Biochemist: The target is a Fis family transcriptional regulator from Salinimonas, possibly just one domain of it: MNKTFQKREKALVAALTRACETAKSWDSGFLWLTHTVRHNDFPDSLVITCVFSLDAELVAVKEQGIDKKLCVLIQKQMNDSGLVVKNVQRHMRMDSEESCLREDAGNWEKRLNKQCF

The starting binder is a nanobody, numbered sequentially along its chain: QVQLQESGGGLVQAGGSLRLSCAASGQIDSTYDMGWFRQAPGKEREFVALITLALGSAYYADSVQGRFTISRDNAETTVYLQMNSLKPEDTAVYYCAATKNLGNRAPRNYAYWGQGTQVTVSS

This is the structural model for those sequences.
Amino acid sequence: MNKTFQKREKALVAALTRACETAKSWDSGFLWLTHTVRHNDFPDSLVITCVFSLDAELVAVKEQGIDKKLCVLIQKQMNDSGLVVKNVQRHMRMDSEESCLREDAGNWEKRLNKQCF
Amino acid sequence: QVQLQESGGGLVQAGGSLRLSCAASGQIDSTYDMGWFRQAPGKEREFVALITLALGSAYYADSVQGRFTISRDNAETTVYLQMNSLKPEDTAVYYCAATKNLGNRAPRNYAYWGQGTQVTVSS
Repeated sequence: MNKTFQKREKALVAALTRACETAKSWDSGFLWLTHTVRHNDFPDSLVITCVFSLDAELVAVKEQGIDKKLCVLIQKQMNDSGLVVKNVQRHMRMDSEESCLREDAGNWEKRLNKQCF
Repeated sequence: QVQLQESGGGLVQAGGSLRLSCAASGQIDSTYDMGWFRQAPGKEREFVALITLALGSAYYADSVQGRFTISRDNAETTVYLQMNSLKPEDTAVYYCAATKNLGNRAPRNYAYWGQGTQVTVSS
């Protein structure tokens, strides 16, 4: 990975780490998040996956607007890191450990690799 | 090829202290979370602590909260686990691990693992 891509990756991880810490404090069932990106196709290839424990929590997240709260938070953290990603919502996915267990036997690497085709 | 190397394990009496170290190299840099897990004979590998290398924030399993401290050396990607007030129940092989899955406490979601270091706490 070249130095420009390394610098962007560090900025992404710092922004997403700050978002993760804040979102964990909401007591919303949010567990963890991750991203995938091809830096030669940034920002179009960026996917941010936010993971909750249960499928029922995903339903509640949408009903209570937690998904919009996450989007606003992540957009702010991206901006504060100097990352130009318009409309962060288009890059976000909500998922659950329960769905991953049912559909992919708990294998997040496999599940995350299905995201962009 | 080794990307994570633990050191500092050993035998200690109950109530004693140990400090574990984990040196990261290669592809493991400040864009990873790093954590400690442990496994006693016949049990599943369990979460102990994690630190975000990007910000230095620390998180602990309830069973070690207040007794263990995870920290990092900012100049090198080295992570430490200070273990105080050790109990026989803390006896396990301790593993260092790294992940891009931020805030994750599940062993299956960590991509890189050290070989482990034995910690034995005698009564």

Structural biologist: The structures and effects on binding are all computed, so they are presumably reasonable estimates, but none is a measurement.

Biochemist: Does binding get worse or better with K100Y, in the binder's CDR3?

Structural biologist: Much worse, the prediction says. K100 forms a salt bridge with target E9 and a backbone hydrogen bond to target T34. Tyrosine gives up the charge and adds a rigid ring, either of which could explain why the variant finds no reliable placement. The starting design remains the reference.

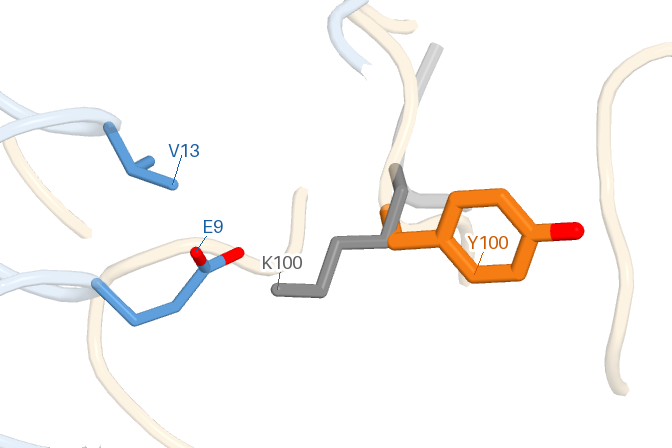
K100Y overlaid on the earlier pose near target E9 and V13, with the old side chain gray, the new one orange and target residues blue. Each close-up shows one of several predicted models, with close polar atoms joined by dashes; the discussion ignores those that don't recur across predictions.

Biochemist: Is binding better after L55F, in CDR2, or not?

Structural biologist: Not. It's predicted to be far worse. L55 rests against T17 and R18 on a target helix, whereas with phenylalanine the model cannot settle on a binding mode. The ring may be too large for that spot, and leucine stays.

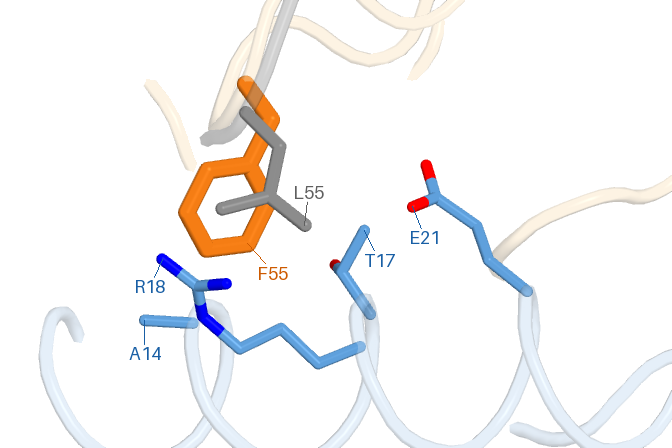
L55F beside target A14, T17, R18 and E21.

Biochemist: How does A54L in CDR2, together with N104S in CDR3, look for binding?

Structural biologist: Promising: predicted binding improves. A54 only grazes target V13, A14 and T17, while the longer leucine lies against K10, V13 and A14. Position 104 contacts target W32 either way. Binder N109 trades target W108 for W32 and a hydrogen bond to E97, and binder R108 loses its bond to the target's G106 backbone. Better hydrophobic coverage of the helix is a plausible cause, but the edits arrive together, so neither can claim the gain. Both enter the new reference.

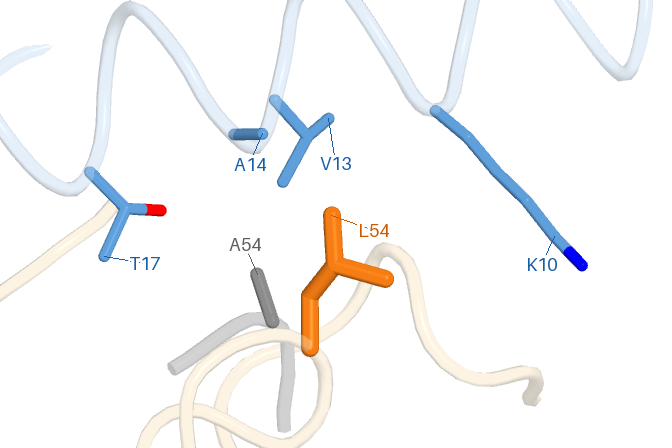
A54L with target K10, V13, A14 and T17.

Biochemist: Does R105E, in CDR3, make things worse or better?

Structural biologist: Far worse, most likely. R105 sits near target K24, positive beside positive, so reversing the charge looks sensible on paper. Yet no dependable complex emerges, and the contacts don't explain why. Arginine is kept.

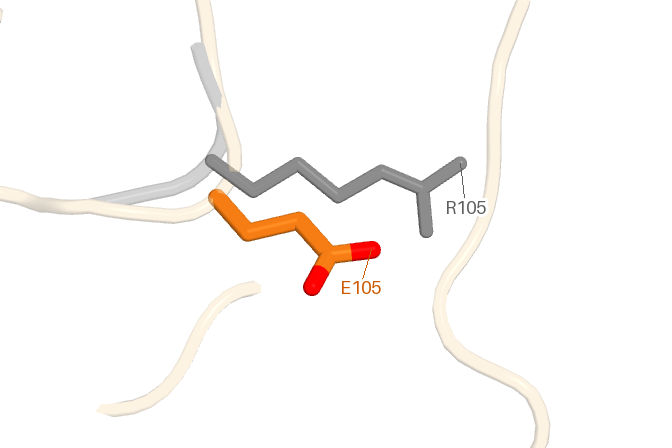
R105E overlaid on the earlier pose, with no target residue near enough to draw.

Biochemist: Is binding better after L102P, also in CDR3?

Structural biologist: No, it's expected to be much worse, with no convincing placement. L102 nestles against target V13, L16 and L33, and its backbone hydrogen bonds to that of L33, in a strand. Proline lacks an amide hydrogen and restricts the backbone, which probably disrupts that pairing.

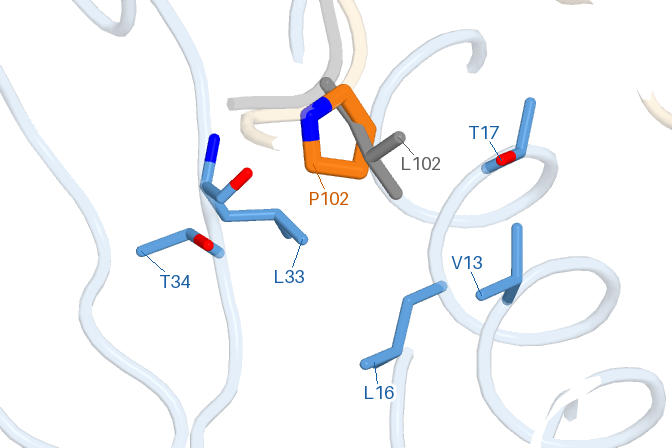
L102P among target V13, L16, T17, L33 and T34.

Biochemist: How does S104D look?

Structural biologist: Poor; predicted binding deteriorates sharply. S104 sits against target W32, but with aspartate the binder's position becomes uncertain. The similarly sized asparagine is accommodated in the starting design, so I suspect the negative charge, next to an aromatic ring and not far from target E97.

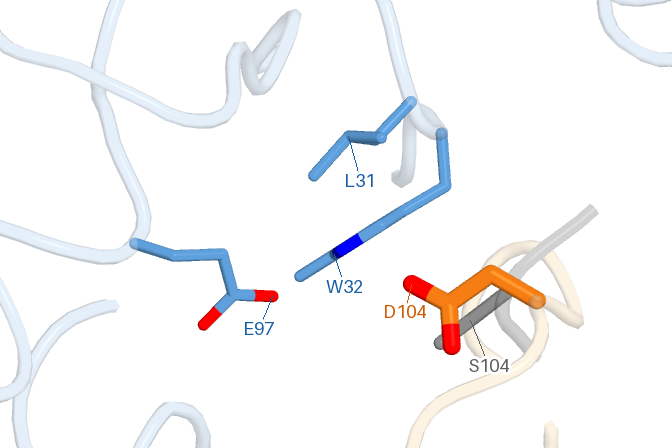
S104D overlaid on the earlier pose near target L31, W32 and E97.

Biochemist: And is S104F worse or better than the reference?

Structural biologist: Much worse, by the prediction. Phenylalanine still contacts target W32, but two hydrogen bonds vanish: binder K100 to target T34, and binder N109 to target E97. Its bulk may displace the loop. Serine stays.

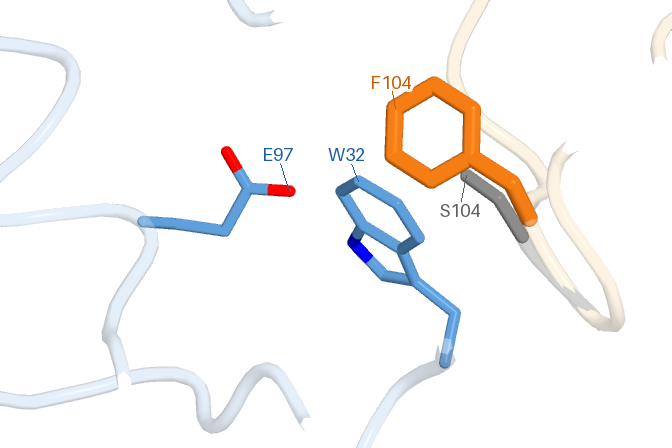
S104F beside target W32 and E97.

Biochemist: Is binding better after L102Y, or not?

Structural biologist: Not better; essentially unchanged in the model. Tyrosine loses target L16 but keeps V13, L33 and the backbone bond. That suggests the strand pairing matters more than the exact side chain. The reference retains leucine.

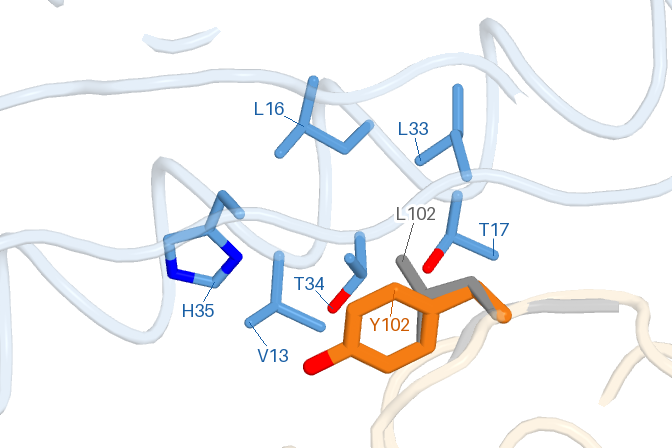
L102Y among target V13, L16, T17, L33, T34 and H35.

Biochemist: How does T31I, in CDR1, look for binding?

Structural biologist: Unremarkable, with predicted binding about the same. T31 touches target E9, K10 and V13, while isoleucine makes no lasting contact, and binder K100 loses both its salt bridge and its backbone bond. However, binder Y32 now hydrogen bonds to E9 and meets V13, and binder N101 leans on target T34. These changes may cancel out, and the edit is not adopted.

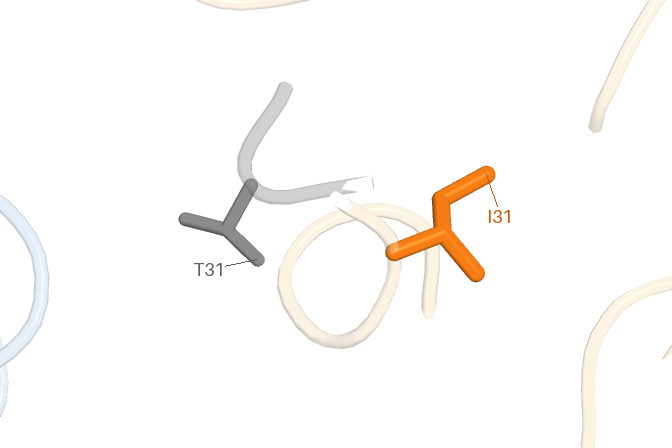
T31I with the old binder overlaid on the new pose and no target residue near enough to draw.

Biochemist: Does binding get worse or better with Y59R in CDR2 plus L102F?

Structural biologist: Most likely neither. Y59 brushes target E21 and K24, and arginine only brushes E21, forming no salt bridge. F102 loses side-chain contact with target L16 and L33 but keeps V13 and the backbone bond, again consistent with the pairing being what counts. Neither edit is kept.

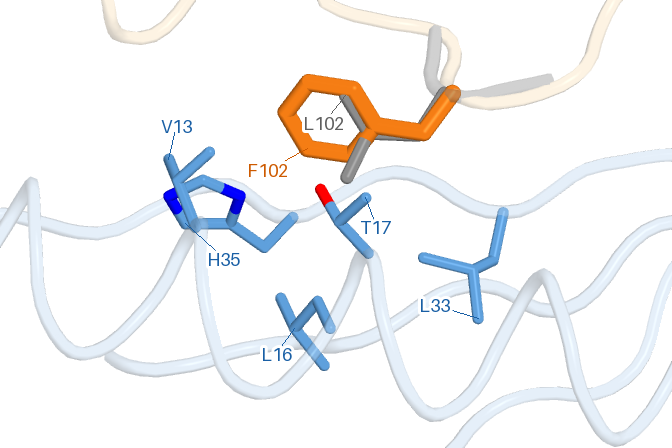
L102F among target V13, L16, T17, L33 and H35.

Biochemist: Is binding better after S57D, in CDR2?

Structural biologist: Not better; it's predicted to stay about level. Serine's hydrogen bond to target E21 gives way to two neighboring negative charges. That would normally be unfavorable, so this position seems forgiving. The reference is unchanged.

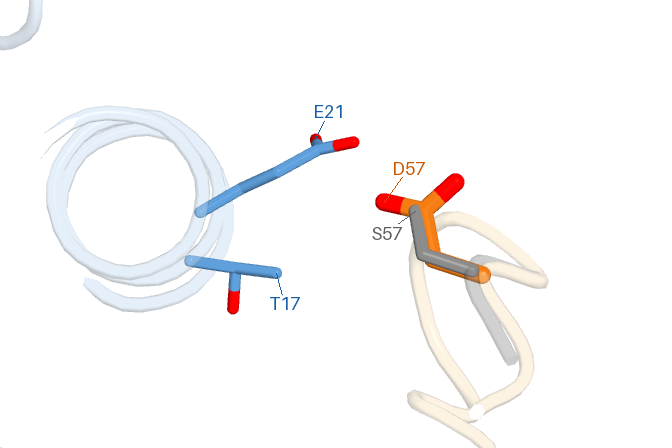
S57D near target T17 and E21.

Biochemist: How does N101F, in CDR3, look?

Structural biologist: Promising: computed binding improves. N101 touches target W32 and hydrogen bonds to T34. Phenylalanine gives up that bond but lies against W32, T34, W108 and L112, bridging the target's strand and a helix. Covering this largely hydrophobic patch probably outweighs the lost bond, along with the contacts that binder T31 loses with target E9 and binder N109 with W32. This becomes the reference.

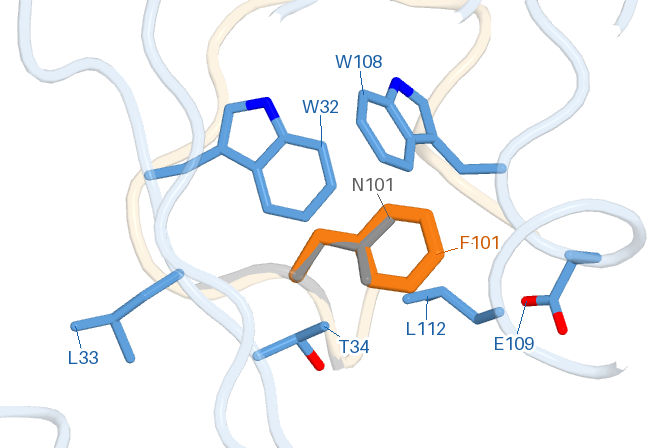
N101F with target W32, L33, T34, W108, E109 and L112.

Biochemist: Is S57T worse or better?

Structural biologist: Neither, most likely. Threonine rests against target E21 without serine's hydrogen bond, while binder R108 swaps its contact with target G106 for a salt bridge to E97. The bond at 57 again looks dispensable, though serine stays.

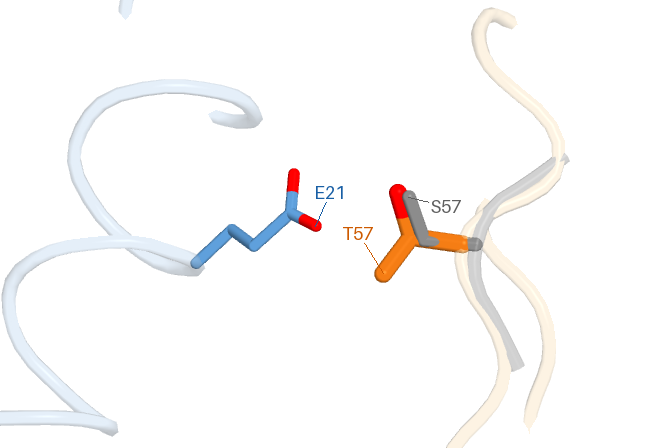
S57T beside target E21.

Biochemist: Is binding better after A106N, in CDR3, or not?

Structural biologist: Not better; the prediction hardly moves. Alanine has no consistent target contact, asparagine only skims target E97, and binder R108 loses target G106. The position seems too peripheral to offer much, and the edit is dropped.

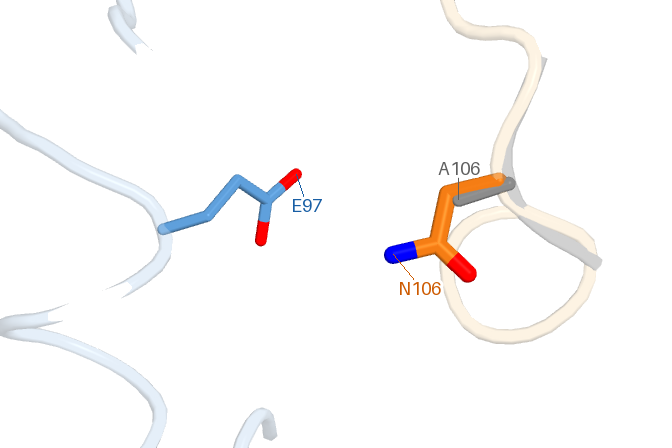
A106N near target E97.

Biochemist: How do R105E and A106N look together?

Structural biologist: Unremarkable, with expected binding unchanged. E105 just grazes target K24, without a salt bridge, and N106 skims target E97. Binder N109 regains target W32, but binder K100 loses its bond to T34 and binder L102 loses V13. So glutamate at 105 is not always harmful. Either N106 or the F101 now present could explain the difference from the earlier step. The reference stands.

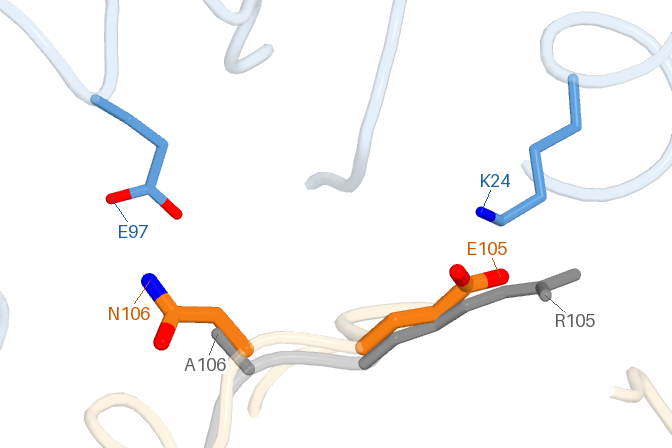
R105E and A106N with target K24 and E97.

Biochemist: Does binding get worse or better with L54F and F101L?

Structural biologist: Far worse, according to the model. F54 keeps only target A14, losing K10 and V13, and L101 keeps target W32, T34 and W108 but no longer reaches L112. Binder L102 also loses V13, although binder R108 gains a salt bridge to target E97. Both sites remain hydrophobic, so shape probably matters, but the blame cannot be assigned to either edit.

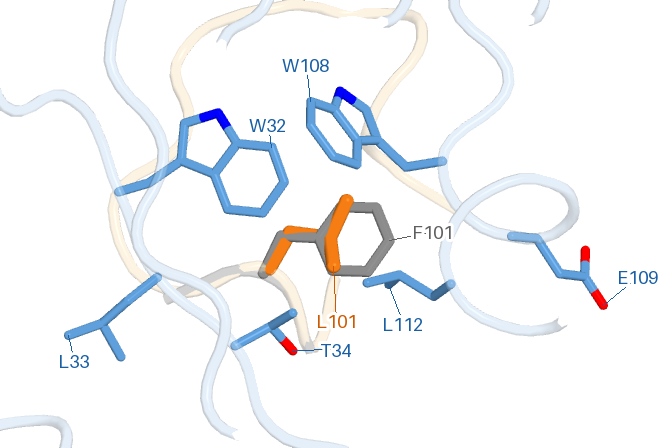
F101L with target W32, L33, T34, W108, E109 and L112.

Biochemist: Which design is best overall?

Structural biologist: The one carrying A54L, N101F and N104S. It is predicted to bind far better than the start, and its interface is modelled with confidence.

Its sequence is: QVQLQESGGGLVQAGGSLRLSCAASGQIDSTYDMGWFRQAPGKEREFVALITLLLGSAYYADSVQGRFTISRDNAETTVYLQMNSLKPEDTAVYYCAATKFLGSRAPRNYAYWGQGTQVTVSS

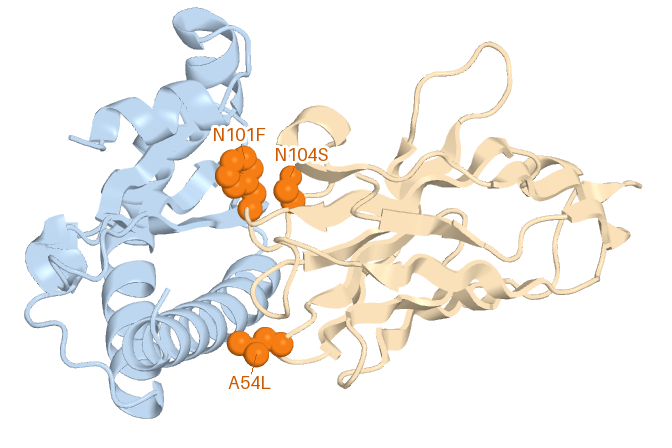
The final complex, with the target pale blue, the binder pale orange and side chains that differ from the start as orange spheres.

Biochemist: What does this target want from a binder?

Structural biologist: The predictions favor well-fitted hydrophobic side chains on two surfaces. Binder L54 and L55 cover the target helix from K10 to R18, while binder F101 spans target W32, T34, W108 and L112. Between them, position 102 needs a backbone able to pair with target L33, with leucine or an aromatic side chain. Lysine is favored at 100, facing target E9, and a small, neutral residue at 104, against target W32. Positions 57 and 106 look tolerant.

The predictions argue against tyrosine at 100, phenylalanine at 55, proline at 102, aspartate or phenylalanine at 104, and L54F combined with F101L. Reversing the charge at 105 brings no predicted gain and, depending on the surrounding sequence, can cost a great deal.